The target is a PilZ domain-containing protein from Pseudomonadota. Its binding site is a surface made mostly of β-strands, approached here by a 66-residue minibinder.

Target sequence: MNFPSTNDFLENFGLEPLEEDPSMAYCRYVKMAPAEELEVDISFSAVADSFQAVLRCSRREVVTLSSEKVRSIKIQNDALGSGVHVVFDIHGVTSEALVKLEPELNIRWWTLRSE

Starting binder: SPDGDKKYIYRLEIFPERSGNIIDIFIRLSVEDFETGEIVSAIDIKLTLEIKKENDYSIRIDHPLL

This is the structural model for those sequences.
Amino acid sequence: MNFPSTNDFLENFGLEPLEEDPSMAYCRYVKMAPAEELEVDISFSAVADSFQAVLRCSRREVVTLSSEKVRSIKIQNDALGSGVHVVFDIHGVTSEALVKLEPELNIRWWTLRSE
Amino acid sequence: SPDGDKKYIYRLEIFPERSGNIIDIFIRLSVEDFETGEIVSAIDIKLTLEIKKENDYSIRIDHPLL
């Protein structure tokens, strides 16, 4: 499996899934910023090869990023923090995202493209 | 293998930041020359949300660039 387990999320972020659907290998997690009405909602399905990250402020969805051609999802830890690294394809072009969960929330999305 | 003359990195960065009842969401869209690392184009957008007590909010786009 190239998708994180529920144990991986518990061990690295102290998060348990808010939703699961084993028939789709689907999991959904929410990481809340400390004492701030900010959260990131992460969901993915290994059956659908899908990933979604939603940034919410005061229960309103402000940014939604998603992909349905995911190659891998991995937990990434380094000296600057920890998060979820996603590699995916859009029309034959490899793209990547980093959804940082600690110490603060942010989302980075990038792609390398030849002209 | 590369098909074109140049490669570029297209990057979207989203940084939410809270100060009191204000949440700022800083968004940067950029294009970077892969070989030199030079930013050849960038757009910075700030979305500002004001949080009210009863789960109310107001939203404002400050400083639209281009």

Structures and effects alike are computed, with a model's judgment of the interface standing in for measurement. Each design modifies the template, the best binder so far.

## Positions 5, 8 and 18

What happens with D5T, Y8H and R18M? Predicted binding is essentially unchanged, and the template stays. T5 removes a negative charge near target E115, while H8 keeps the backbone hydrogen bond to target R113. M18 trades target E36 for A35 and L38, retaining E37.

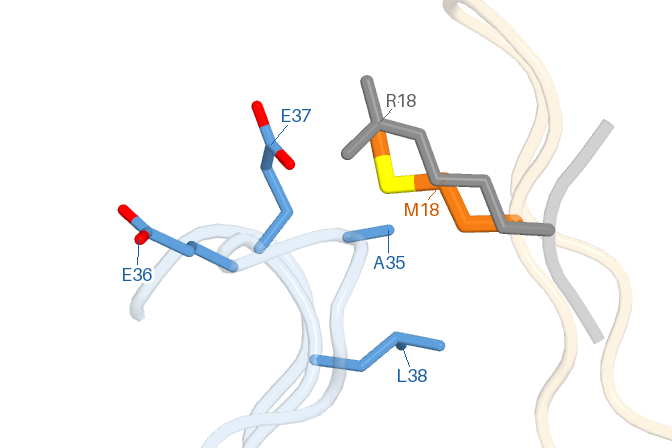
R18M beside target A35, E36, E37 and L38, with the old side chain gray, the new one orange and target residues blue. Dashes in these pictures mark polar contacts in a single prediction; the description keeps to bonds found in a majority of the models.

## Positions 9, 34 and 47

How do I9T, F34Q and L47A fare? They are predicted to weaken binding. Binder positions 9 and 34 still meet target W110 and L112, respectively, but polar side chains probably suit these hydrophobic partners less well. Position 47 makes no lasting target contact either way.

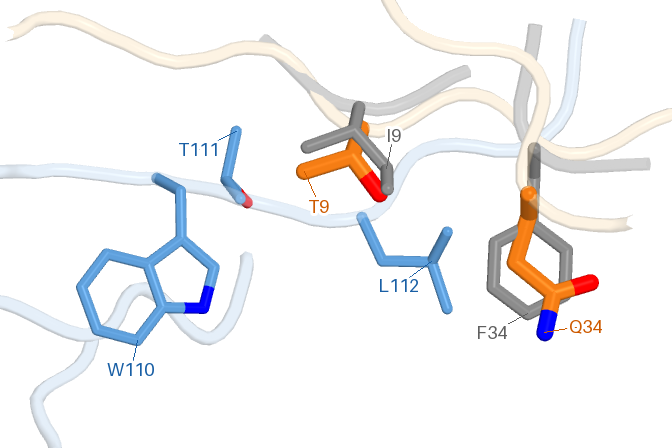
I9T and F34Q with target W110, T111 and L112.

## Positions 4 and 57

Do G4S and Y57V matter? The pair leaves predicted binding about level, so the template stands. Binder position 4 only grazed target S114. V57 still rests against target R60 without the tyrosine's hydrogen bond, suggesting that bond is dispensable.

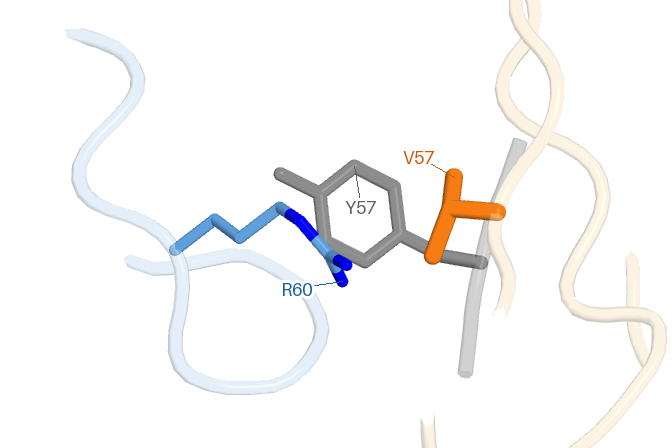
Y57V beside target R60.

## Positions 18 and 57

What about R18I with Y57S? Weaker binding is predicted. I18 leaves target E36 and E37 for A35 and L38, and little S57 loses target R60. The tolerated M18 and V57 kept E37 and R60, respectively, so either loss could matter.

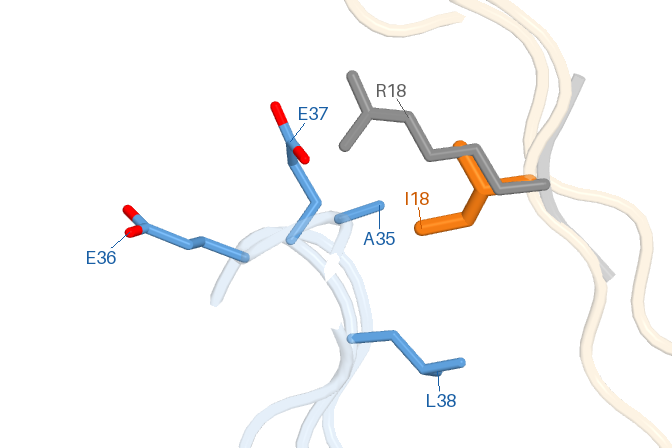
R18I with target A35, E36, E37 and L38.

## Positions 15 and 57

What follows from F15Y and Y57W? They are predicted to weaken binding sharply. In the template, F15 lies against target N106 and R108, and Y57 against target R60. Both substitutions add bulk, but the model cannot place this binder reliably, leaving the cause open.

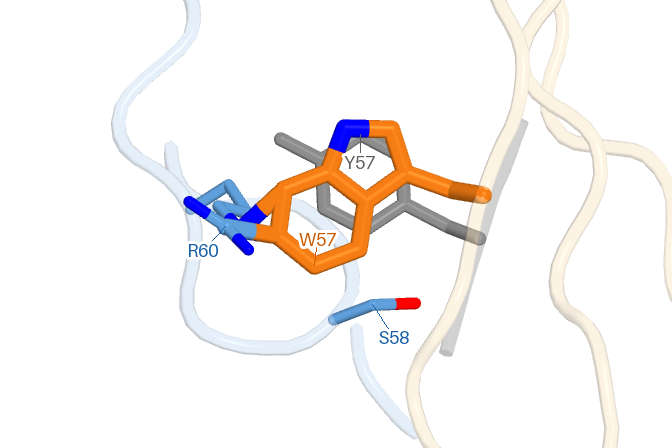
Y57W near target S58 and R60.

## Positions 7, 60 and 65

Now consider K7R, R60K and L65F: which way does binding move? These are predicted to strengthen it, and all enter the template. R7 keeps the lysine's contacts with target L112 and S114. Binder positions 60 and 65 had no stable contacts; now K60 brushes target T64, and F65 brushes target W109 and T111. Such light touches explain little, though an aromatic ring plausibly suits the tryptophan's neighborhood.

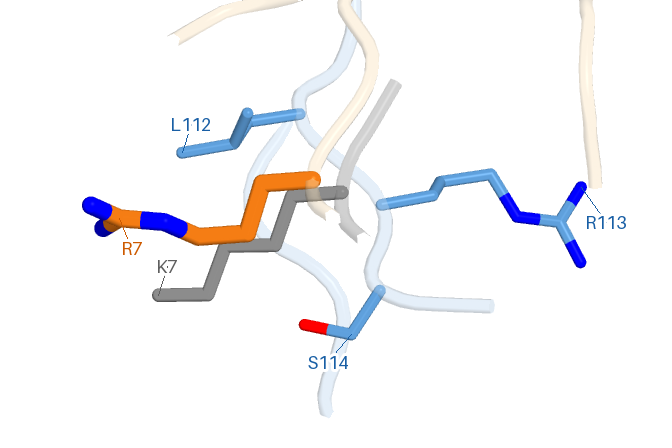
K7R with target L112, R113 and S114.

## Positions 11 and 25

What do R11E and I25P do? Predicted binding weakens greatly, with no dependable model of the complex. Binder R11 lay against target W110, and I25 against target C57 and V62. Glutamate offers a shorter side chain of opposite charge, while proline may disrupt the binder's second strand.

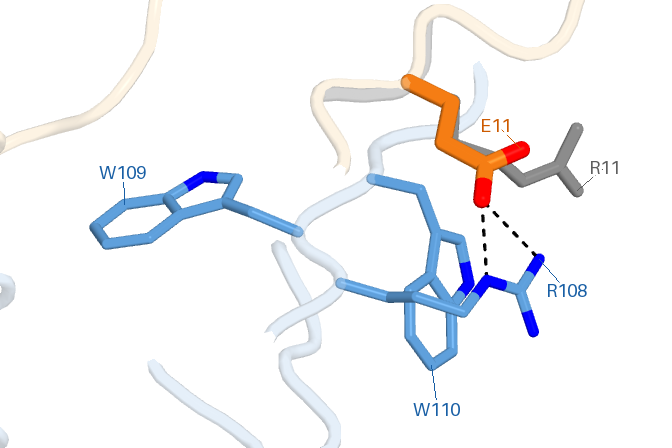
R11E near target R108, W109 and W110.

## Positions 9 and 13

Where do I9L and E13T lead? The pair is predicted to strengthen binding and is carried forward. L9 reaches target L112 as well as W110, extending a hydrophobic contact. T13 gives up the salt bridge to target R108, which therefore seems unnecessary. Binder L12 and I14 also gain contact with target L65, and binder R18 pairs with target E37, so the benefit may be spread out.

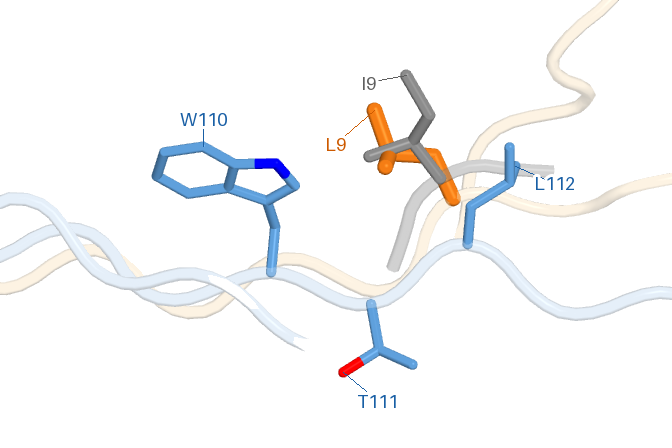
I9L with target W110, T111 and L112.

## Positions 49 and 61

What is the effect of L49K and I61V? A large weakening of binding is predicted. K49 keeps target C57 but loses V62, bringing charge to a nonpolar patch. V61 loses the isoleucine's contact with target L65 and its backbone hydrogen bonds to target T64 and S66. Binder L12 and I14 leave target L65 too, suggesting a wider loosening.

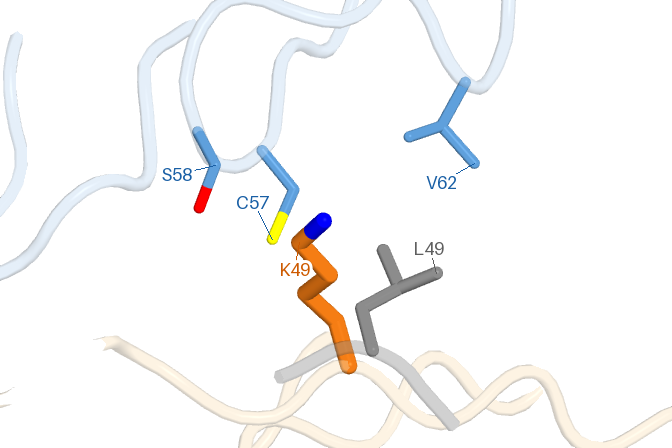
L49K with target C57, S58 and V62.

## Positions 59 and 63

How does the interface respond to I59W and H63T? They are predicted to weaken binding severely. W59 leans on target R60 in place of making backbone hydrogen bonds to target V62 and T64. T63 loses the histidine's backbone bond to target S66 and its contacts with S67 and E68. The binder's fourth strand appears to peel away.

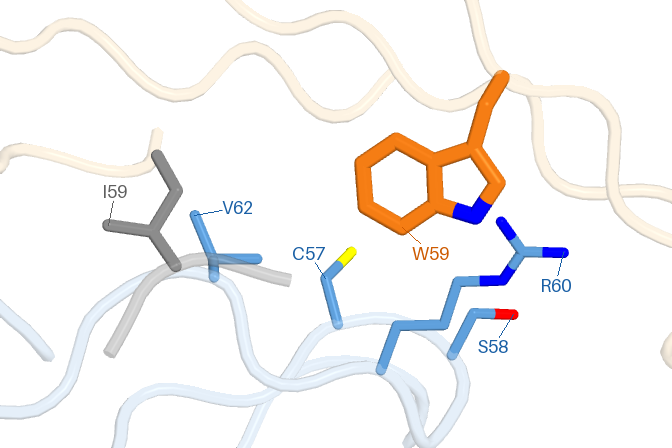
I59W with target C57, S58, R60 and V62, the old binder laid onto the new pose.

## Positions 9, 11 and 25

What comes of L9I, R11W and I25L? The model predicts much weaker binding and finds no trustworthy arrangement. L9I restores a residue that reached target W110 but not L112. R11W puts a bulky ring where arginine met W110, and I25L shifts the branching of a side chain touching target L55 and V62. Their effects cannot be separated.

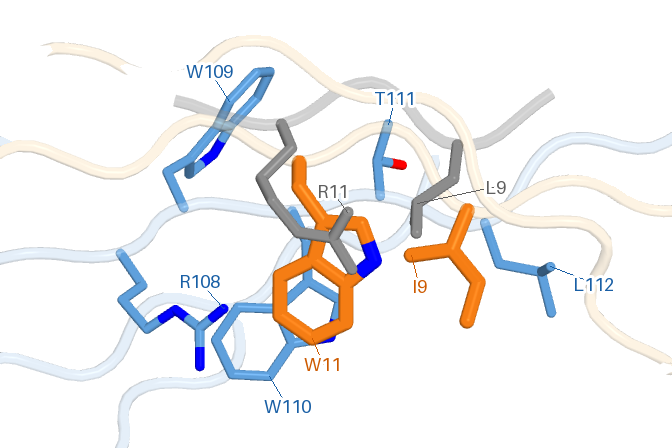
L9I and R11W near target R108, W109, W110, T111 and L112.

## Positions 8 and 58

And Y8M with S58Q? Binding is predicted to weaken markedly. M8 preserves the backbone bond to target R113 and the contact with E115, while Q58 loses only faint touches on target E61 and V62. Those changes hardly explain the drop. Further away, however, binder L12 and I14 lose target L65, and binder I25 loses target L55.

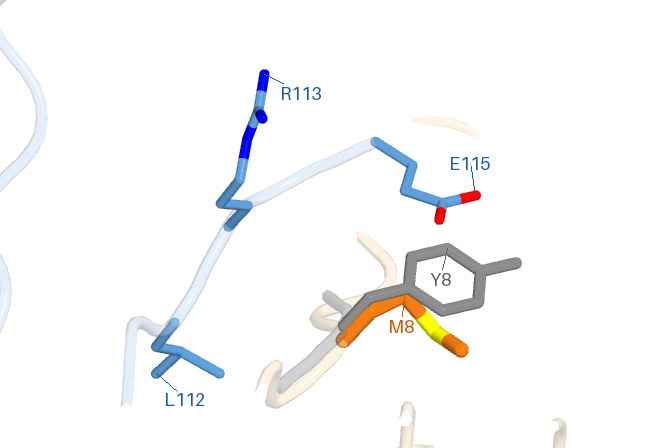
Y8M with target L112, R113 and E115.

## Positions 55 and 62

What do N55H and D62K bring? Stronger binding is predicted, and both join the template. H55 settles against target R60, which the asparagine only skimmed. K62 exchanges a hydrogen bond to target S66 for a salt bridge with E68, where a positive charge should fit better than a negative one. Binder H63 also gains a hydrogen bond to target S67, although R18 loses its salt bridge.

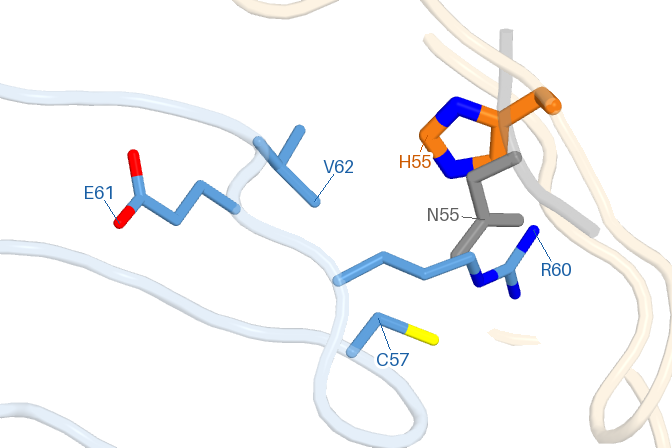
N55H with target C57, R60, E61 and V62.

## Positions 16 and 51

How do P16D and I51L compare? They are predicted to weaken binding. Binder P16 nestled among target L38, L55, L105 and N106; aspartate retains only L38, and its charge probably suits the leucines poorly. Neighboring F15 loses target N106 and R108, whereas L51 keeps the isoleucine's contact with target E37.

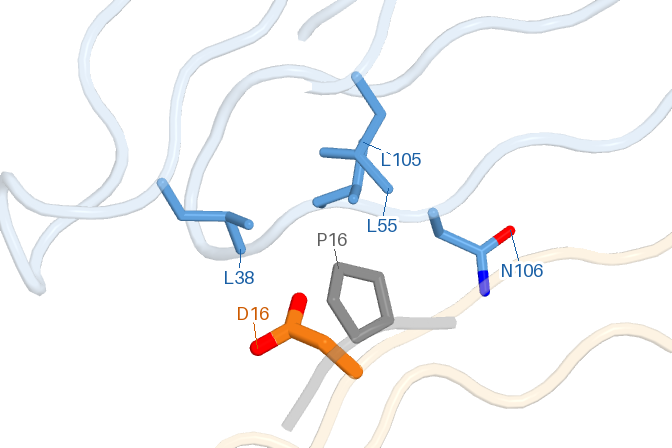
P16D with target L38, L55, L105 and N106.

## Positions 59 and 65

What changes with I59F and F65H? Predicted binding weakens steeply, and the binder's placement becomes uncertain. Binder I59 made backbone bonds to target V62 and T64, while F65 touched target T111 and hydrogen-bonded through the backbone to R113. As with I59W, an aromatic ring may disturb the strand pairing, but the more polar H65 could also contribute.

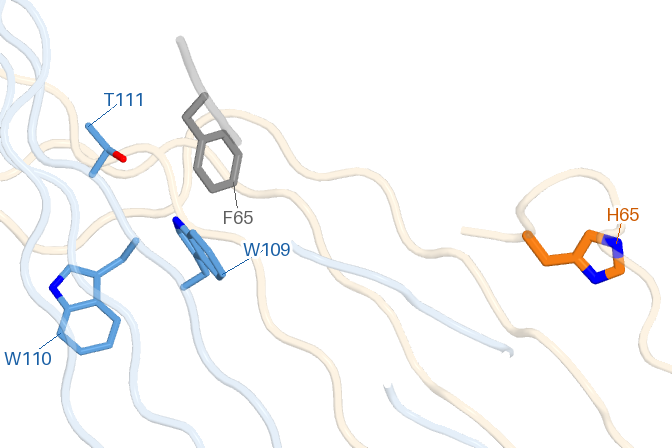
F65H near target W109, W110 and T111, the variant laid onto the earlier design's pose.

## Positions 10 and 14

What results from Y10L and I14M? These are predicted to weaken binding substantially. L10 still touches target R113, and both positions keep their backbone bonds, to target T111 and I107. M14 retains target V63 but swaps L65 for L55, while binder L9, F15 and P16 each lose some contact. Side-chain shape may matter even when strand pairing survives.

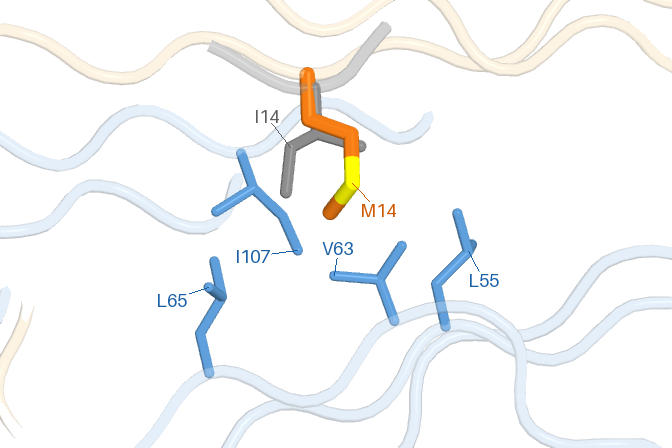
I14M with target L55, V63, L65 and I107.

## What the target wants

The best design carries K7R, I9L, E13T, N55H, R60K, D62K and L65F. It is predicted to bind far more strongly than the start, with a confidently modelled interface.

Final binder: SPDGDKRYLYRLTIFPERSGNIIDIFIRLSVEDFETGEIVSAIDIKLTLEIKKEHDYSIKIKHPFL

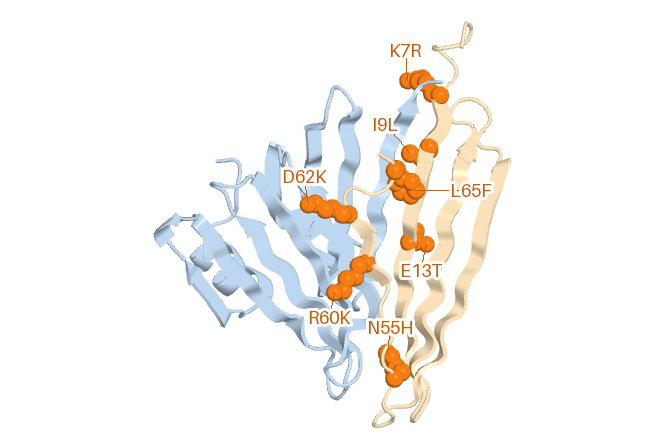
The final complex, target pale blue and binder pale orange, with side chains that differ from the start as orange spheres.

Because substitutions came in groups, individual preferences remain inferences. The predictions favor backbone pairing along two target strands: binder positions 6, 8, 10, 12 and 14 with the stretch from target E115 back to I107, and binder 59, 61 and 63 with target V62 to S66.

They also favor well-fitted nonpolar side chains: binder L9 and F34 at the target's W110 and L112 patch, L12, I14 and I61 around target L65, P16 among the target's leucines, and I25 and L49 at target V62. At the margins, favored designs put lysine at binder 62 near target E68, histidine at 55 against target R60, and phenylalanine at 65 by target T111.

Binder Y10, R11 and F15 are safest kept, while the salt bridge from position 13 appears expendable. The predictions argue against charged or polar replacements in the hydrophobic patches, proline at binder 25 and aromatic bulk at binder 59.